# Fitting a minibinder to a fatty acid-binding protein

How do you grip a surface that mixes greasy methionines, tiny glycines and alanines, exposed backbone and scattered charges? That is the problem posed by this site on the fatty acid-binding protein 1-like of *Watersipora subatra*.

Here is the target: MSVAQSFVGTWKIDNDASENLGNYLEAIGLAGDMIEGAVQAETYVEWSVNGDKITQTMKAKGNSHETTFTLGNEFSETLAGGRVYQTTFTEEGGKLVRTQKGSPYNCTSTTELVGGQLVETRTCESSPPVSCVRKMIRV

And here is our starting binder, a helical protein of 83 residues: EERFYEEKIANAADMSPKERYELYLEVLLKNQEAIAQVEPKFIVKLARILFGKGLSKEERRRQARELFREAREYYRRLRRRRR

Modelled complex:
């Protein structure tokens, strides 16, 4: 079973259990008023796997956006603030690793199952680096 | 439906940060072929309309209307190219 297969299902982002998201978003360039909203927004992530294709679906307010990729293949990822990264997903030690190349700083994140929850650690490679933890509950 | 969102966006100053961000996501997700998937400038424009300082209600409405018009025209051109 691949790492992404173990993530299959729908997960609610647990904003109260997440750590340091505001500072991370500031490091990647979101405006302060957007940050205040982003750390409180009710959002969901769905994972599905079909062969070597992995689909991550962001959901909010009854609408969704799908991103489909294969491990090791770089693709262009546009984030909610309009920032564009060249993104590659790989697997390492039971974790799904996301490498985002862009400006002003590269970012990396890892996602893993811990006690039935998804735990994502994101790091912006600023000076000094800024990291956050997002936790998600299966729904 | 666009008129519904134009009015909600016009009233953004009355919304909490959470409400504005959730509206922002809703508009992006409903227009993902034109706004979220292919043209980052529309994503930035929507953010400026919802979170920008010093915009009147009428100015937000006008800019939202223009954004939706530009997105519709972009989507129409994109469908022709796929032919």
């Amino acid at each position: 079973m691949s790492v992404a297969q173990s993530f299959v299902g729908t997960w609610k982002i647990d904003n109260d259990a997440s750590e340091n998201l505001g500072n991370y978003l500031e490091a990647i360039g979101l405006a302060g008023d957007m940050i205040e909203g982003a750390v409180q927004a009710e959002t969901y992530v769905e994972w599905s796997v079909n062969g070597d294709k992995i689909t991550q679906t962001m959901k909010a307010k009854g609408n969704s956006h799908e991103t489909t990729f294969t491990l090791g293949n770089e693709f262009s990822e546009t984030l909610a603030g309009g920032r564009v990264y060249q993104t590659t997903f790989t697997e390492e030690g039971g974790k799904l690793v996301r490498t985002q190349k862009g400006s002003p700083y590269n970012c990396t994140s890892t996602t893993e199952l811990v006690g039935g929850q998804l735990v994502e650690t994101r790091t912006c490679e600023s000076s000094p680096p800024v990291s956050c933890v997002r936790k998600m509950i299966r729904v | 439906e666009e008129r519904f969102y134009e009015e909600k966006i016009a009233n953004a100053a009355d919304m909490s940060p959470k409400e504005r961000y959730e509206l922002y996501l809703e508009v992006l997700l409903k227009n993902q072929e034109a706004i979220a998937q292919v043209e980052p400038k529309f994503i930035v424009k929507l953010a400026r309309i919802l979170f920008g300082k010093g915009l009147s209600k009428e100015e937000r409405r006008r800019q939202a209307r223009e954004l939706f018009r530009e997105a519709r025209e972009y989507y129409r051109r994109l469908r022709r190219r796929r032919r």

Nothing here is measured experimentally; structures and binding effects alike are computational predictions. We compare each variant with the best design so far, which we call the template. Every change is made in the binder.

## Glu22 to Asp, Leu29 to Ser

We begin by shortening two side chains on the binder's second helix. Glu22 lies against the target's Ala41 and Lys61 and hydrogen-bonds to its Glu42 backbone. Leu29 covers target strand residues Met58, Ala60, Asn63, Ser64 and His65.

When binding is assessed, this variant is predicted to bind far less strongly than the template. Asp22 only grazes the target's Lys61, and Ser29 retains just its Asn63. The shorter side chains probably cannot span the gap, though we cannot divide the blame.

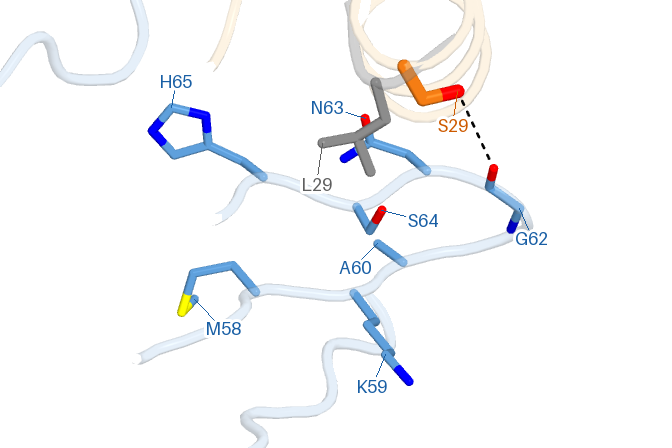
Leu29 to Ser, with the old side chain gray, the new one orange, and target residues including Met58, Asn63 and His65 blue. These views use one predicted model apiece and draw its polar contacts as dashes; only those that persist from model to model count as bonds in the text.

## Lys18 to Asn, Phe51 to Leu

Lys18, on the second helix, rests on the target's Gln40. Phe51, on the third, covers Asp33 and Met34 of a target helix.

Following the changes to Asn and Leu, the target is expected to be bound far worse than by the template. No reliable pose emerges, so we have no new contacts to inspect. Lost aromatic cover is one possible cause.

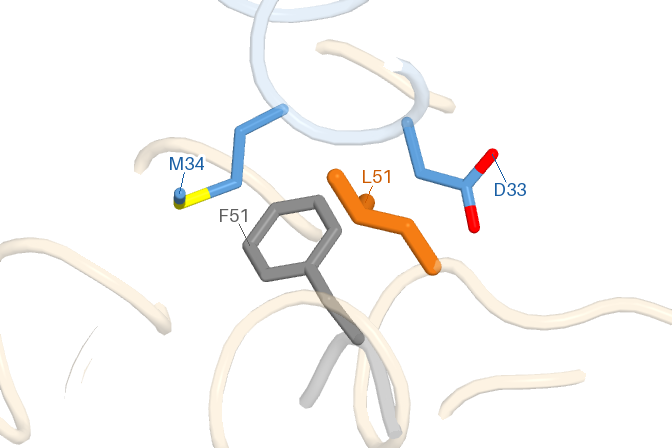
Phe51 to Leu, beside target Asp33 and Met34.

## Glu2 to Asp, Tyr21 to Phe, Leu29 to Phe, Ala47 to Gly

Glu2, on the first helix, has no lasting contact. Tyr21, on the second, lies over the target's Gly37, Ala38 and Ala41, while Leu29 covers the strands. Ala47, on the third, meets the target's Met34.

In this variant, the modelled interaction is strengthened, and all four changes enter the template. Phe21 keeps the same partners, Gly47 merely brushes the target's Met34, and Asp2 stays clear. Phe29 covers the strands, exchanging the target's Ala60 for its Lys59. A broad ring may fit there better than leucine, but that change is not isolated.

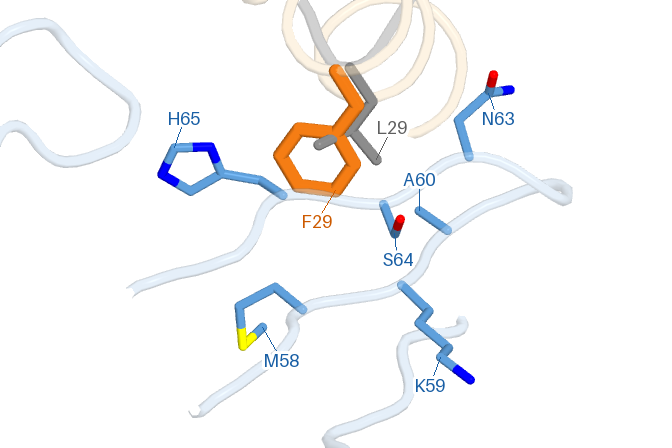
Leu29 to Phe, with target Met58, Lys59, Ala60, Asn63, Ser64 and His65.

## Glu1 to Gly, Asn11 to Glu, Tyr24 to Phe, Gln32 to Lys

Glu1 and Asn11 make no steady contact. Tyr24, on the second helix, touches the target's Met34 and Ala80 and hydrogen-bonds to its Gly81 backbone. Gln32, in a loop, hydrogen-bonds to the target's His65 and Ser64 backbone.

Of template and variant, neither is the clearly better predicted binder, so the template stays. Phe24 keeps the packing without the hydrogen bond, and the other new residues have no stable partners. Those hydrogen bonds appear dispensable here.

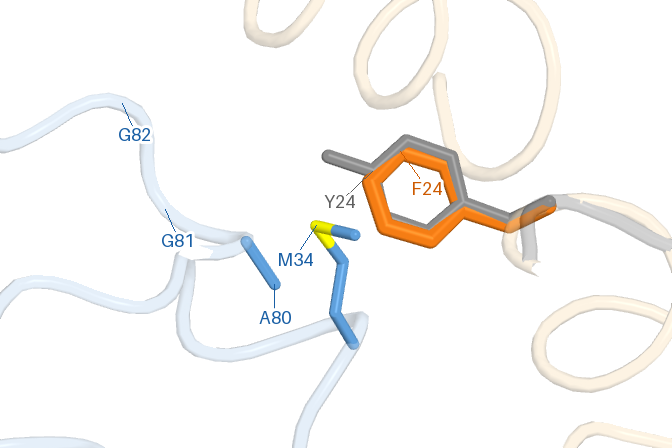
Tyr24 to Phe, near target Met34, Ala80, Gly81 and Gly82.

## Pro17 to Ser, Ile43 to Arg

Pro17, on the second helix, meets the target's Glu36. Ile43, on the third, sits against the target's Gly81 and Gly82.

With Ser and Arg in their places, the variant is computed to bind about as strongly as the template, which we keep. Ser17 retains its partner. Arg43 stretches along the target and hydrogen-bonds to its Thr78 and Leu79 backbones. The cost of stripping water from arginine may offset those bonds.

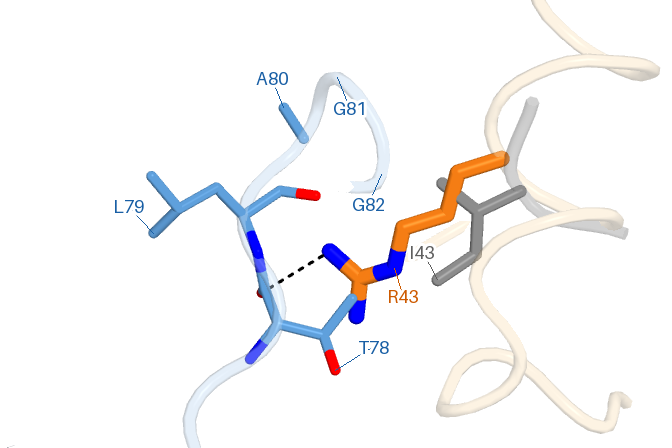
Ile43 to Arg, alongside target Thr78 through Gly82.

## Ala13 to Glu, Phe21 to Tyr

Ala13, on the first helix, has no regular partner. Phe21 covers the target's Gly37, Ala38 and Ala41.

Following these changes, the target is predicted to be bound about equally well, and neither is carried forward. Glu13 stays free, while Tyr21 holds the same patch and also reaches the target's Met34. The ring seems to matter more than the hydroxyl.

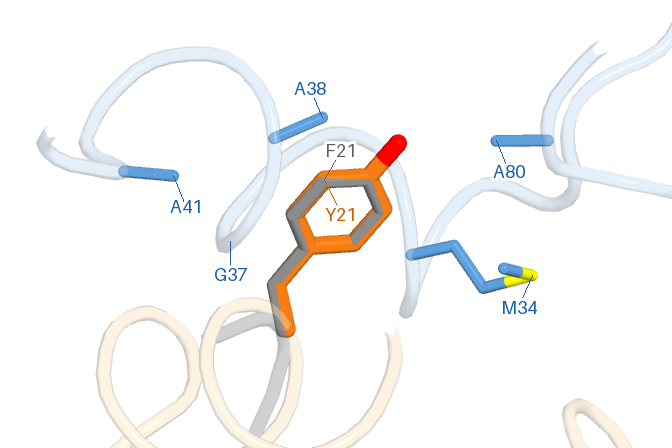
Phe21 to Tyr, with target Met34, Gly37, Ala38 and Ala41.

## Lys18 to Arg, Leu25 to Gln

Both sit on the second helix, Lys18 against the target's Gln40 and Leu25 against its Ala60.

In this variant, the predicted interaction is weakened. Arg18 keeps its contact and adds a salt bridge to the target's Glu42, but Gln25 only skims the target's Ala41, Thr43 and Ala60. Replacing hydrophobic packing with a polar amide plausibly costs more than the salt bridge returns.

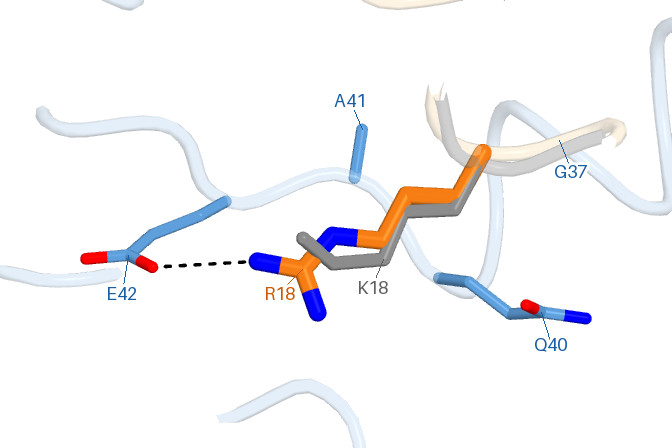
Lys18 to Arg, near target Gln40, Ala41 and Glu42.

## Lys18 to Glu, Glu22 to Arg, Leu28 to Ile, Phe29 to Ile

Now two charges reverse on the second helix: Lys18, beside the target's Gln40, and Glu22, beside its Ala41, Glu42 and Lys61. Isoleucine replaces both Leu28, which has no steady contact, and Phe29, which covers the strands.

Of the two designs, the template is by far the better predicted binder. The variant cannot be placed with confidence. Arg22 might repel the target's Lys61, and isoleucine might be a poor substitute for the ring.

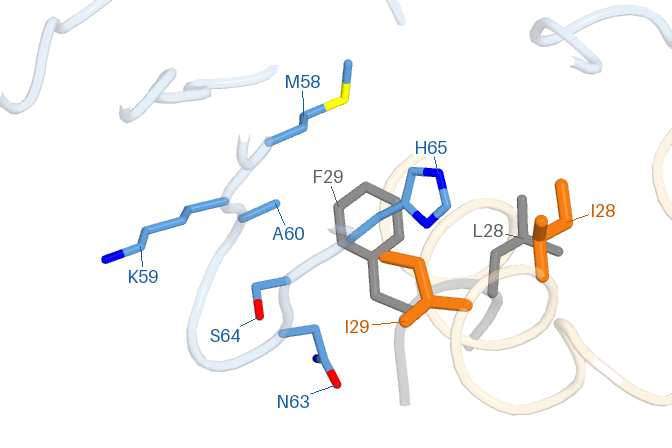
Phe29 to Ile and Leu28 to Ile, with target Met58 through Ala60 and Asn63 through His65.

## Tyr24 to Phe, Phe51 to Leu

Both original rings touch the target's Met34. Tyr24 also reaches its Ala80 and Gly81, and Phe51 its Asp33.

Assessed against the template, this variant is predicted to bind far less strongly. Phe24 still packs but lacks the hydrogen bond, and Leu51 keeps only the target's Met34. Since Phe24 is tolerated in an earlier variant, and both variants with Leu51 fare badly, suspicion falls on losing the ring at 51.

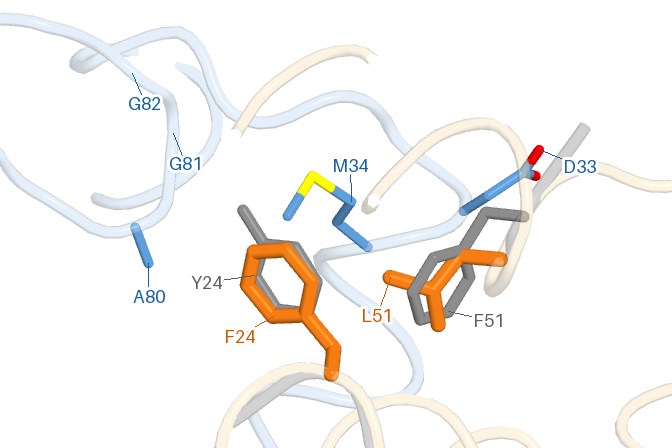
Tyr24 to Phe and Phe51 to Leu, with target Asp33, Met34, Ala80 and Gly81.

## Lys30 to Ser, Gln32 to Lys

We move to the loop after the second helix. Lys30 leans on the target's Asn63, and Gln32 hydrogen-bonds to its Ser64 and His65.

Following the changes to Ser and Lys, the target is expected to be bound better, and this becomes our template. Curiously, Ser30 hardly touches the target's Asn63, and Lys32 has no lasting partner. Elsewhere, the binder's Tyr5 and Glu26 backbone gain hydrogen bonds to that asparagine. A smaller residue at 30 may make room for them, though the contacts do not settle the cause.

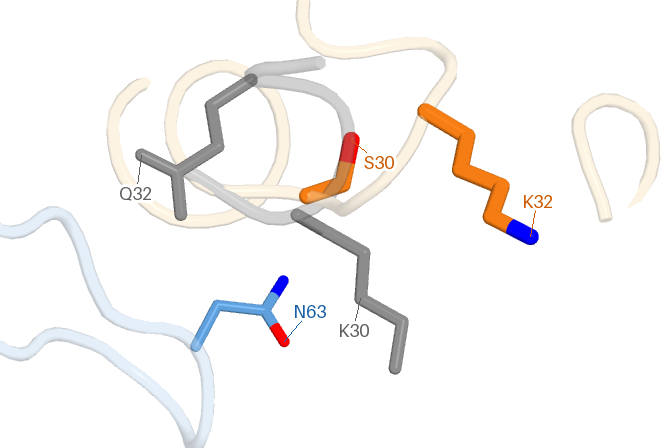
Gln32 to Lys and Lys30 to Ser near target Asn63, with the old binder laid onto the new pose.

## Glu26 to Gln, Pro40 to Ile

Glu26, on the second helix, lies against the target's Lys61 and bonds through its own backbone to the target's Asn63. Pro40, on the third, touches the target's Gly82 and Val84.

In this variant, the computed interaction is weakened. Gln26 keeps its contacts and even adds a hydrogen bond to the target's Lys61 backbone, while Ile40 retains only the target's Val84. Losing a negative charge near lysine, or proline's compact shape, could be responsible.

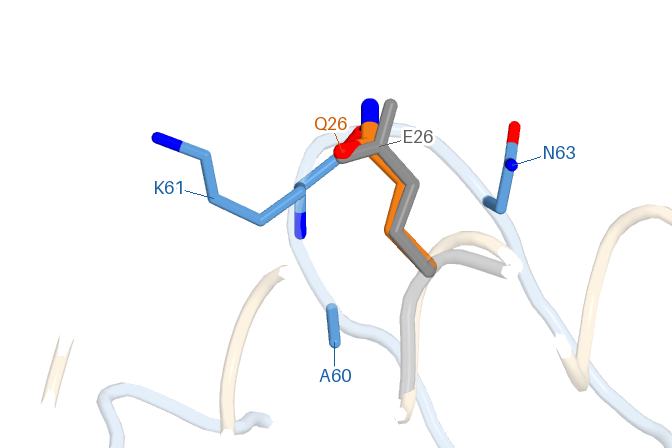
Glu26 to Gln, beside target Ala60, Lys61 and Asn63.

## Phe21 to His, Glu26 to Tyr

In this template, Phe21 covers the target's Met34, Gly37 and Ala38, while Glu26 meets its Lys61 and Asn63.

Between template and variant, the prediction favors the template by a wide margin. No trustworthy pose is found. Histidine may be too polar for that patch, and tyrosine again removes the charge at 26.

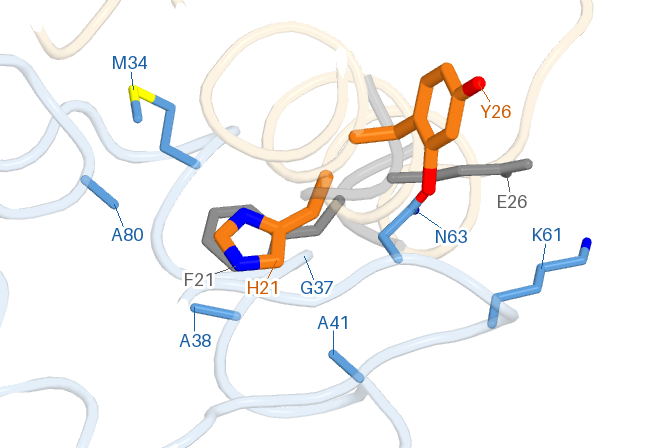
Phe21 to His and Glu26 to Tyr, with target Met34, Gly37, Ala38, Lys61 and Asn63.

## Lys18 to Glu, Glu22 to Asp, Tyr24 to Glu, Leu28 to Phe

Along the second helix, Lys18 meets the target's Gln40, and Glu22 its Ala41, Glu42 and Lys61. Tyr24 spans the target's Met34, Gly81 and Ala80, the last of which Leu28 now touches too.

On assessment, the variant is predicted to bind far less strongly than the template, and its placement is uncertain. A carboxylate at 24 probably suits those nonpolar partners poorly, and Asp22 may again fall short.

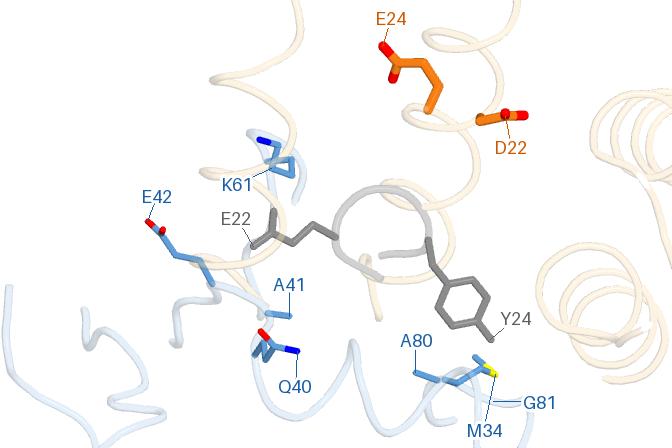
Tyr24 to Glu and Glu22 to Asp, laid onto the earlier design's pose near target Met34, Glu42, Lys61 and Ala80.

## Phe4 to Glu, Asn11 to Asp, Phe21 to Tyr, Gln37 to Lys

Phe4 and Asn11, on the first helix, and Gln37, in a loop, have no steady partners. Phe21 lies on the target's Met34, Gly37 and Ala38.

After these changes, the target is expected to be bound about as well, so the template stands. Tyr21 covers the target's Gly37 and Ala38, and the others remain unengaged. Once more, either ring seems to serve.

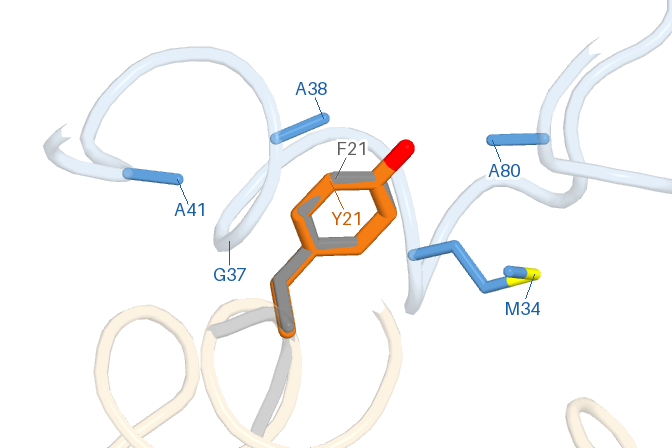
Phe21 to Tyr, shown with target Met34, Gly37, Ala38, Ala41 and Ala80.

## Tyr24 to Arg, Glu26 to Phe, Phe29 to Trp, Ala36 to Leu

Tyr24 bridges the target's Met34 and Ala80, Glu26 meets its Lys61 and Asn63, and Phe29 covers its strands. Ala36, in a binder loop, makes no regular contact.

In this variant, the modelled interaction is greatly weakened, leaving no dependable pose. Arginine may be ill suited to the nonpolar contacts at 24, and the added bulk at 26 and 29 may crowd the strands.

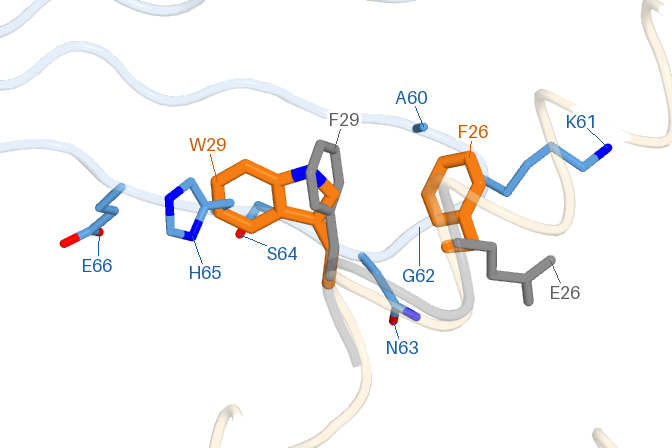
Phe29 to Trp and Glu26 to Phe, laid onto the earlier design's pose beside target Ala60 through Glu66.

## Tyr24 to Leu, Leu25 to Val

Here two neighbors become smaller hydrophobic residues. Tyr24 reaches the target's Met34, Ala80 and Gly81, and Leu25 rests on its Ala60.

Of the two designs, the template is predicted to bind far better. Leu24 scarcely reaches the target's Met34, and Val25 only grazes its Ala60. Being greasy is apparently not enough without the size and shape to fill the space.

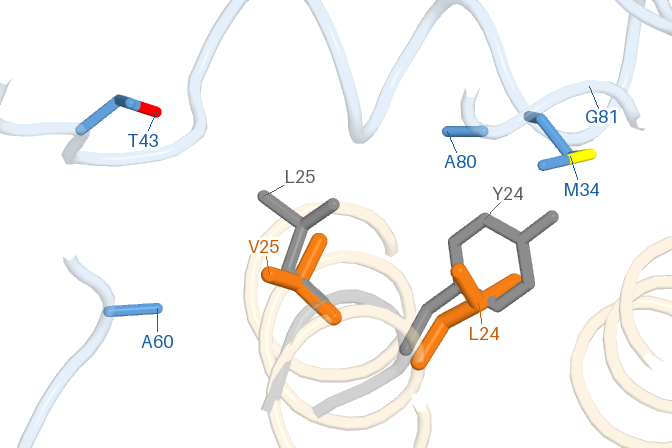
Tyr24 to Leu and Leu25 to Val, with target Met34, Ala60, Ala80 and Gly81.

## What this target asks of a binder

The best design carries Glu2 to Asp, Tyr21 to Phe, Leu29 to Phe, Lys30 to Ser, Gln32 to Lys and Ala47 to Gly. It is predicted to bind better than the start, with a confidently modelled interface.

Its sequence is: EDRFYEEKIANAADMSPKERFELYLEVLFSNKEAIAQVEPKFIVKLGRILFGKGLSKEERRRQARELFREAREYYRRLRRRRR

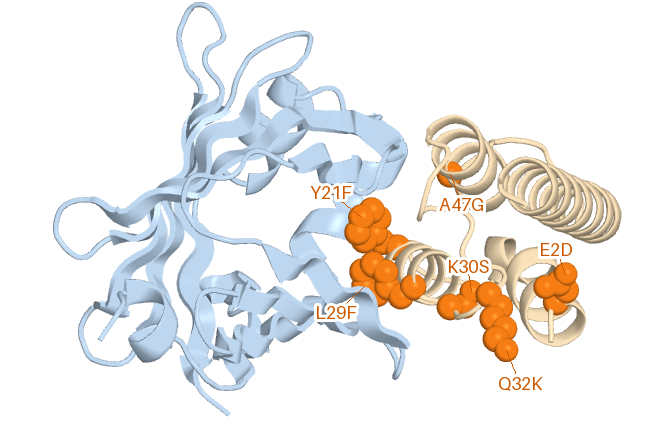
The final complex, with the target pale blue, the binder pale orange and side chains that differ from the start as orange spheres.

Because the changes always come in groups, our lessons about single positions are inferences. The binder's second helix carries most of the interface. There the predictions favor Phe or Tyr at 21 over the target's small helix residues, Tyr or Phe at 24 between its Met34 and Ala80, Leu at 25 against its Ala60, and Phe at 29 across its strands. They also favor keeping glutamates at 22 and 26, beside the target's Lys61.

Beyond that helix, they favor Ser30 paired with Lys32 in the binder's loop, and keeping Pro40 and especially Phe51 on its third helix. Binder positions 17 and 43 look more forgiving.

The predictions argue against shrinking the central side chains, making the hydrophobic ones polar, or counting on an extra hydrogen bond or salt bridge to repay lost packing. Above all, they favor well-fitted aromatic rings lying against this surface.